Shaping a minibinder against a Streptomyces DUF6233 protein

The starting design is a 65-residue minibinder that rests a helix and a strand against the strands of its target, a DUF6233 domain-containing protein from Streptomyces. Every structure and binding outcome here comes from computation, and none has been measured.

Target sequence: MDGIPRDQLPRALVCLEGDQVLEVRVTRRRHFRGEWWYDLLVRLPSRRDTPRGPVPDVKEVEFSARHPDVQPIEGEDYAVLDPPPADERRRWRISEAPPGSAYEVVVHRLDCAQGALSQKVATDREALRMLADPEEAVTCSVCCPENFLGRLFD

Starting binder: MKLEEFARIVAETAKKSKATSIYVELDDNGGLKWTILIVINKDGTATIYRGSEKDKEFDVKTIKI

Predicted complex (target, then binder):
Amino acid sequence: MDGIPRDQLPRALVCLEGDQVLEVRVTRRRHFRGEWWYDLLVRLPSRRDTPRGPVPDVKEVEFSARHPDVQPIEGEDYAVLDPPPADERRRWRISEAPPGSAYEVVVHRLDCAQGALSQKVATDREALRMLADPEEAVTCSVCCPENFLGRLFD
Amino acid sequence: MKLEEFARIVAETAKKSKATSIYVELDDNGGLKWTILIVINKDGTATIYRGSEKDKEFDVKTIKI
């Protein structure tokens, strides 16, 4: 969920060789294998050809870099990038797959008649984790939960 | 981050969006401003010009993208 306007994203410095720095916006931070990684955005002046000659333009450049190439700016609030506390509500229903299926469970919306007999439920995170493995889970073709889970990929 | 690595990222973005050039302003520890100008050539290369506001000449390098 990238609901933060781009001009309100926290800033950071990208350090290049030669002690040169570039101010960027941080769109995401993640801790991966003991390192901090940052997804970054910078808007750069550019030129674009037209039939009447080159004209000014602006290009957004997205890239990733890790500590120590990305330095925080004192006073910036990076906690705004943390996702809100996970919605711990159990909003999905999990049923067993039919015998012979290539997968073990089916993910439904809570209101799906196809899963109504199951008492097993899942949070958004649990449902996404199961669906990441196609041998574990698929979405129900009747209630189409993927139409409501897609917002979790943003 | 190495300059060439950063310049390659910028050049690839510029090429995909059909920009002919793109430039970056940088600051150093002494408050001196630097410019990197990246020109997208038609032959699949990019020419990188780098210089500070004090320099009379740019450093020039061509990379394959």

The binder's first strand makes backbone hydrogen bonds with target Val21, Pro45 and Arg47. Its Ile22, Val24 and Leu26 join Phe6, Ile9 and Val10 of the helix in covering a hydrophobic surface formed by target Leu16, Leu22, Leu44 and Phe63. The turn from helix to strand lies by the target's charged Arg47, Asp49 and Lys59.

What happens when Y23I takes an aromatic ring off the binder's first strand?

Result: Predicted binding is about the same, and Tyr23 stays. Isoleucine gives up the side-chain contact with target Pro45 but keeps the backbone hydrogen bond, suggesting that the ring adds little.

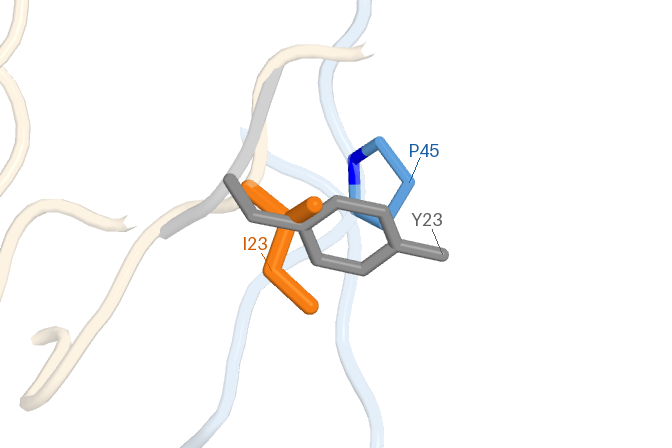
Y23I beside target Pro45, with the old side chain gray, the new one orange and target residues blue. These views use one predicted model apiece and draw its polar contacts as dashes; the description keeps to bonds found in a majority of the models.

Does it matter if N29Q lengthens an amide side chain in a binder loop?

Result: The substitution has little effect on predicted binding and is not kept. Gln29 touches target Asp19 as asparagine does and adds a backbone hydrogen bond to it, without evident benefit.

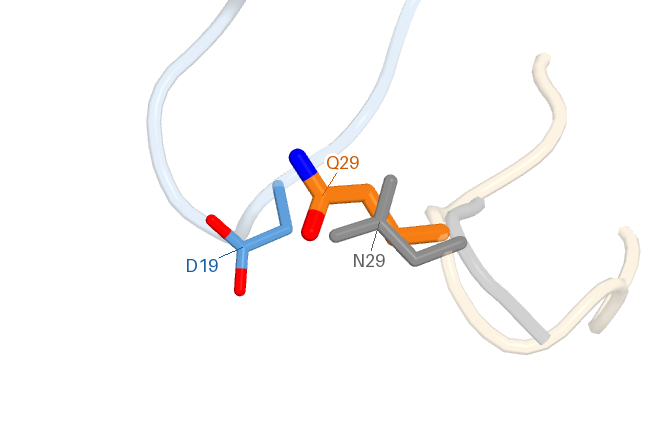
N29Q beside target Asp19.

What about T20E, which puts an acid at the start of the binder's first strand?

Result: It is predicted to strengthen binding, and this mutant becomes the best design so far. Glu20 keeps the backbone pairing with target Arg47 and the contact with Asp49. It loses threonine's additional hydrogen bond to the Arg47 backbone but lies against that arginine, which may suit a longer, oppositely charged side chain.

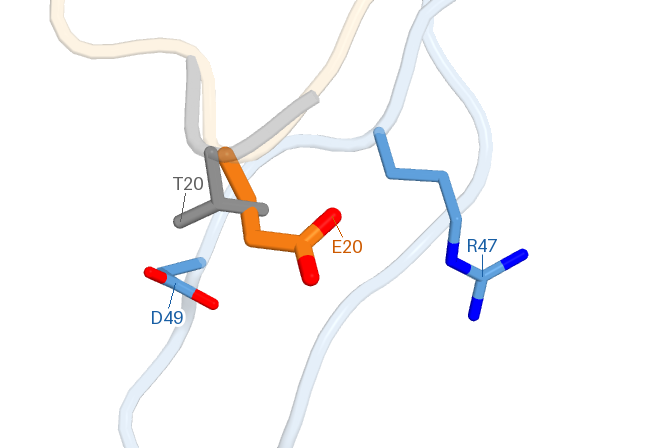
T20E with target Arg47 and Asp49.

How does I22L, which only moves a branch point, play out on the same strand?

Result: Binding is predicted to weaken greatly, so Ile22 stays. Leucine still meets target Leu44 and Lys59 and adds Ser46, while binder Glu20 comes near the like charge of target Asp49. The contacts hardly explain so large a loss; isoleucine's shape and preference for strands may matter.

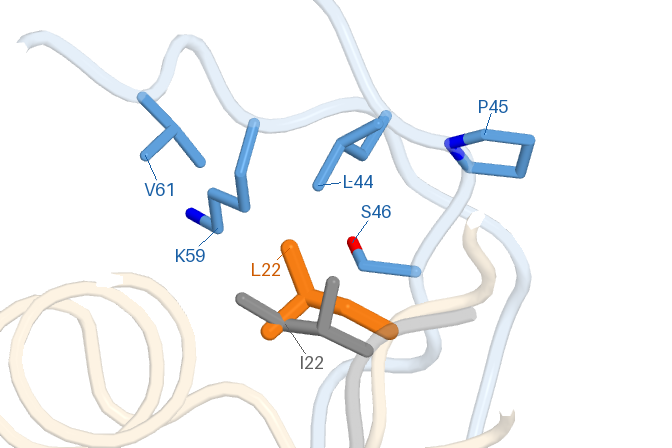
I22L among target Leu44, Pro45, Ser46, Lys59 and Val61.

What does L26W do by placing a large ring farther along the strand?

Result: The mutant is predicted to bind far more weakly and is dropped. Trp26 keeps target Leu16 and Gln20 but exchanges Leu22 for contact and a hydrogen bond with Val21. Binder Asp27 loses its backbone pairing with that valine, suggesting that the ring displaces the strand.

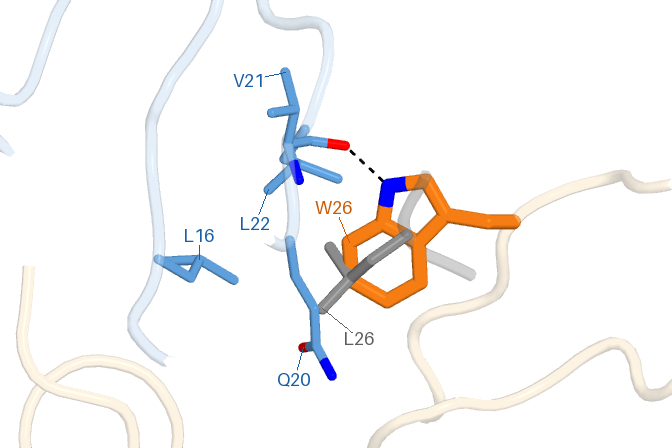
L26W with target Leu16, Gln20, Val21 and Leu22.

And tryptophan at the start of the strand, as E20W?

Result: This is predicted to weaken binding sharply, and Glu20 remains. Trp20 preserves the contacts with target Arg47 and Asp49, reaches Arg48 and hydrogen bonds to Asp49. Those gains do not explain the outcome, though a bulky aromatic may be ill suited to such charged surroundings.

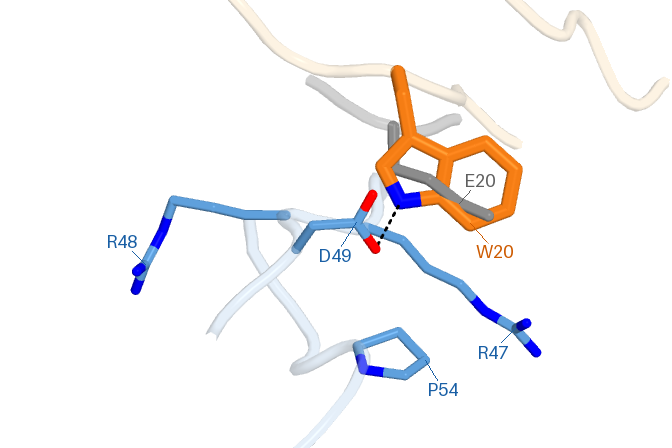
E20W with target Arg47, Arg48, Asp49 and Pro54.

Turning to the binder's helix, how does F6L fare with a smaller hydrophobic side chain?

Result: Predicted binding holds about level, and Phe6 is retained. Leucine reaches the same target residues, Leu16, Leu22 and Phe63, so the ring seems dispensable. Binder Ala19 and Val24 lose touch with target Lys59 and Leu44, respectively, at little apparent cost.

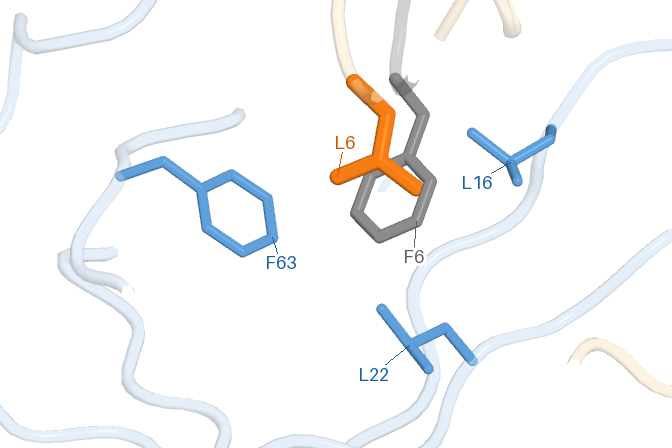
F6L against target Leu16, Leu22 and Phe63.

What follows from K2R, which swaps positive side chains near the binder's amino terminus?

Result: No real change in binding is predicted, so Lys2 stays. Either residue only grazes target Glu17. Binder Glu20 approaches target Asp49 here too, so that repulsion alone is unlikely to explain the loss with I22L.

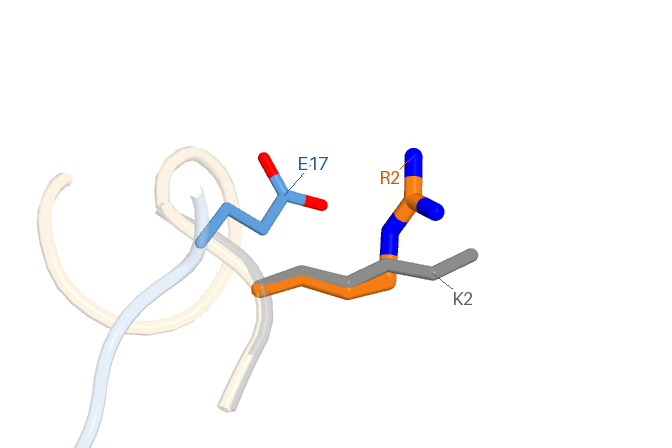
K2R near target Glu17.

How does the helix respond to a small polar residue, with F6N?

Result: Binding is predicted to weaken severely, and the substitution is discarded. The mutant cannot be placed reliably on the target, so its contacts are unknown. Asparagine is probably a poor cover for target Leu16, Leu22 and Phe63, which phenylalanine and leucine both reach.

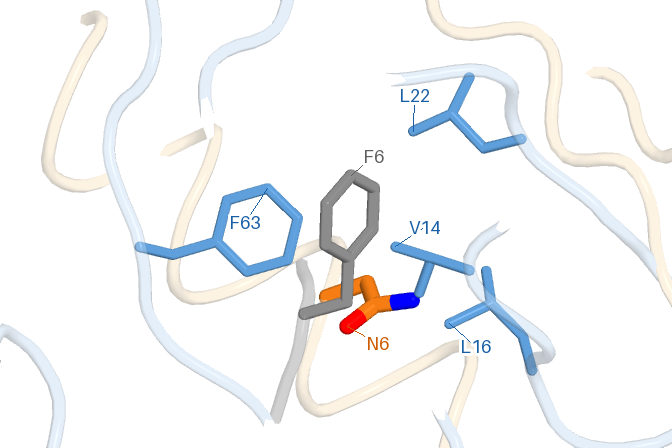
F6N laid onto the earlier design's pose, with target Val14, Leu16, Leu22 and Phe63.

What if that position carries a charge, through F6E?

Result: A large drop in binding is again predicted, leaving Phe6 in place. No dependable bound arrangement emerges. Burying a carboxylate is costly, and the variants together suggest that this position needs a hydrophobic side chain.

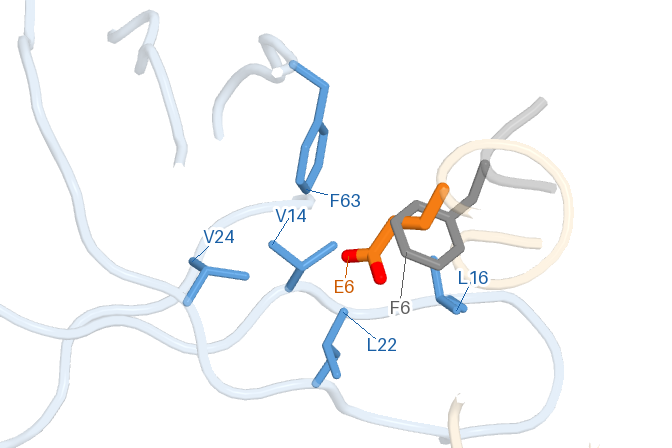
F6E laid onto the earlier design's pose, with target Val14, Leu16, Leu22, Val24 and Phe63.

Back on the binder's strand, what does the extra carbon of V24L do?

Result: It is predicted to weaken binding greatly, and valine stays. Leu24 touches target Leu22 as well as Leu44, but binder Leu26 loses target Leu16. The longer side chain may gain its own contact by disturbing a neighbor's fit.

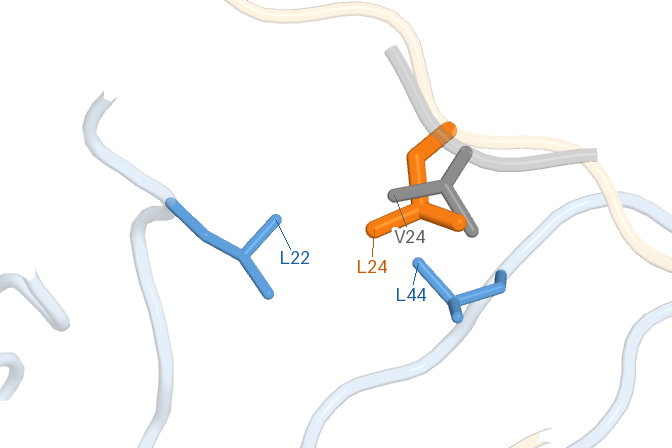
V24L with target Leu22 and Leu44.

What comes of S17E, which sets an acid at the end of the helix beside target Lys59?

Result: Predicted binding is essentially unchanged, and the substitution is not adopted. Glutamate rests against the lysine as serine does, and no salt bridge forms despite the opposite charges.

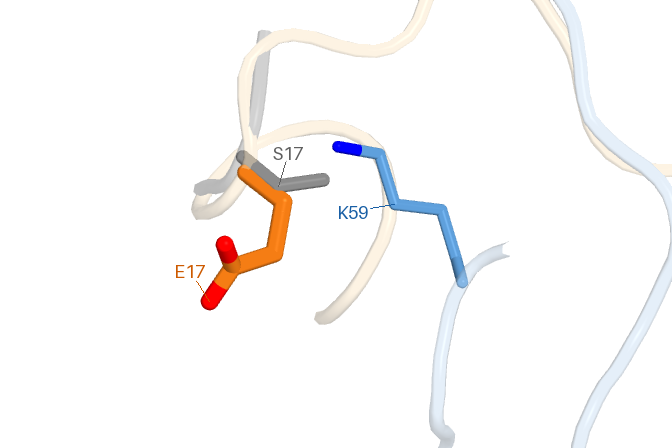
S17E beside target Lys59.

How about A19L, which enlarges a side chain in the loop between helix and strand?

Result: Stronger binding is predicted, making T20E/A19L the best design so far. Leu19 keeps alanine's contact with target Lys59 and also reaches Arg48. Binder Thr13 now touches that lysine, Ser17 hydrogen bonds to it, and Glu20 forms a salt bridge with target Arg47. Leucine may settle the whole turn by lying along the hydrocarbon portions of the target's basic side chains.

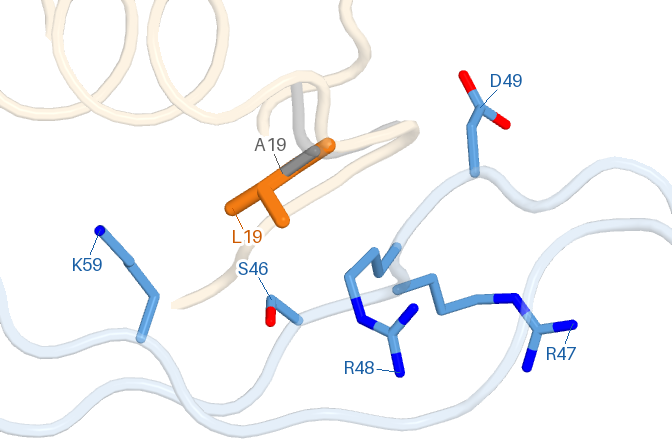
A19L among target Ser46, Arg47, Arg48, Asp49 and Lys59.

What if K18G removes the neighboring side chain in that loop?

Result: The mutant is predicted to bind about as well as the best design so far, which keeps Lys18. Glycine loses the backbone hydrogen bond to target Asp49 and only brushes Arg48 and Asp49. Binder Leu19 gains contact with target Ser46, which may compensate.

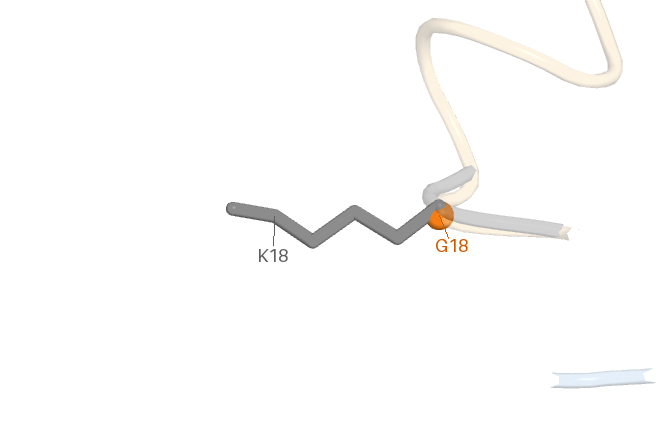
K18G, with no target residue close enough to be drawn.

Where does S21E lead, with another acid on the strand beside target Arg47?

Result: It is predicted to weaken binding, so Ser21 stays. Glu21 keeps the backbone pairing and forms a salt bridge with Arg47, but binder Glu20 loses its own bridge and sits near target Asp49. The adjacent glutamates appear to compete for the same arginine.

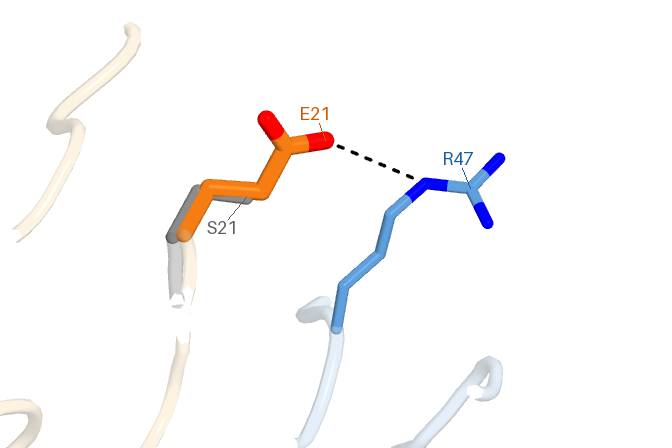
S21E beside target Arg47.

Does removing a hydroxyl from the helix with S17A change anything?

Result: Binding is predicted to stay much the same, and serine is retained. Alanine still touches target Lys59 but cannot make the side-chain hydrogen bond, so that bond is unlikely to be the main source of the gain with A19L.

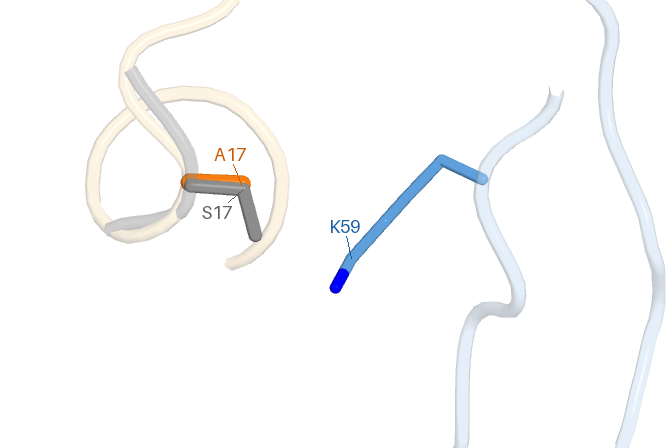
S17A beside target Lys59.

What happens when E20S trades the binder's glutamate for a small polar residue?

Result: Predicted binding scarcely moves, and Glu20 is carried forward. Serine keeps the backbone pairing with target Arg47 and loses the salt bridge and the contact with target Pro54. It hydrogen bonds instead to the Arg47 backbone and to Asp49, apparently a fair exchange with binder Leu19 present.

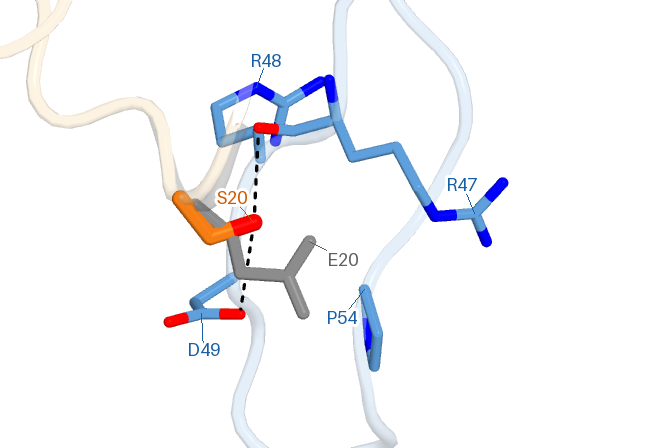
E20S with target Arg47, Arg48, Asp49 and Pro54.

How does the binder's loop take to an aromatic ring, with L19Y?

Result: The substitution is predicted to weaken binding greatly, and Leu19 stays. Tyrosine leaves target Arg48 and Lys59 for contact and a backbone hydrogen bond with Asp49. Binder Thr13 and Ser17 also lose contact with Lys59, suggesting that the ring shifts the turn away from that lysine.

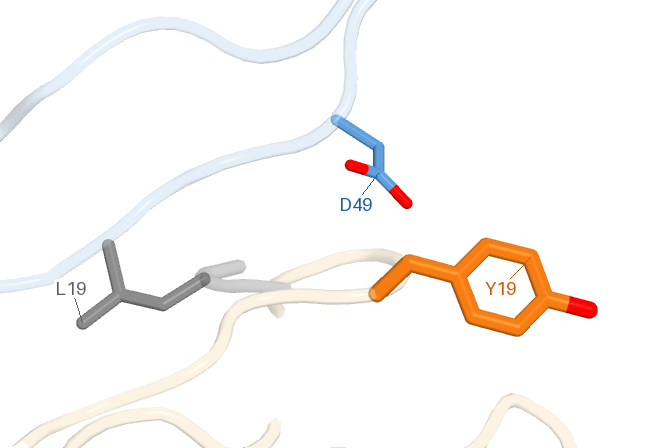
L19Y beside target Asp49.

The best design overall is T20E/A19L, which is predicted to bind more strongly than the starting design and has a confidently modelled interface.

Final binder: MKLEEFARIVAETAKKSKLESIYVELDDNGGLKWTILIVINKDGTATIYRGSEKDKEFDVKTIKI

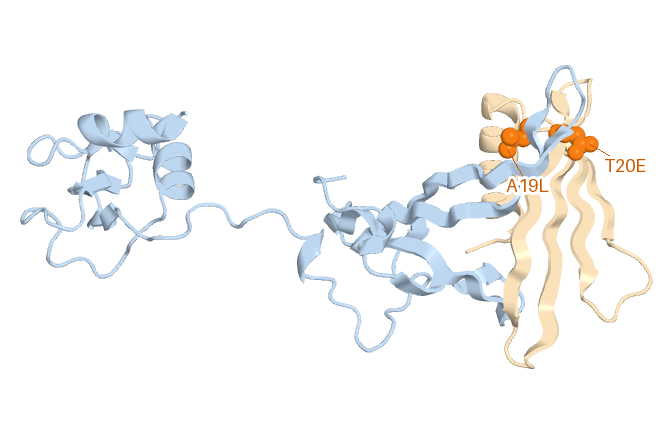
The final complex, with the target pale blue, the binder pale orange and the T20E/A19L side chains as orange spheres.

What, then, does this target want from a binder? The predictions favor a strand whose backbone pairs with target Val21, Pro45 and Arg47, together with closely fitted hydrophobic cover for target Leu16, Leu22, Leu44 and Phe63. On the binder, that means phenylalanine or leucine at position 6, with Ile22, Val24 and Leu26 left as they are. At the charged end of the site, they favor leucine at binder position 19, against target Arg48 and Lys59, and glutamate at 20, where serine does about as well once Leu19 is present. Binder positions 2, 17, 18, 23 and 29 tolerate the substitutions tried.

The predictions disfavor a polar or charged residue at binder position 6, large aromatics at 19, 20 or 26, leucine in place of the beta-branched residues at 22 or 24, and a second acid at 21. Several of these add contacts of their own, so a new contact is best judged alongside what its neighbors lose.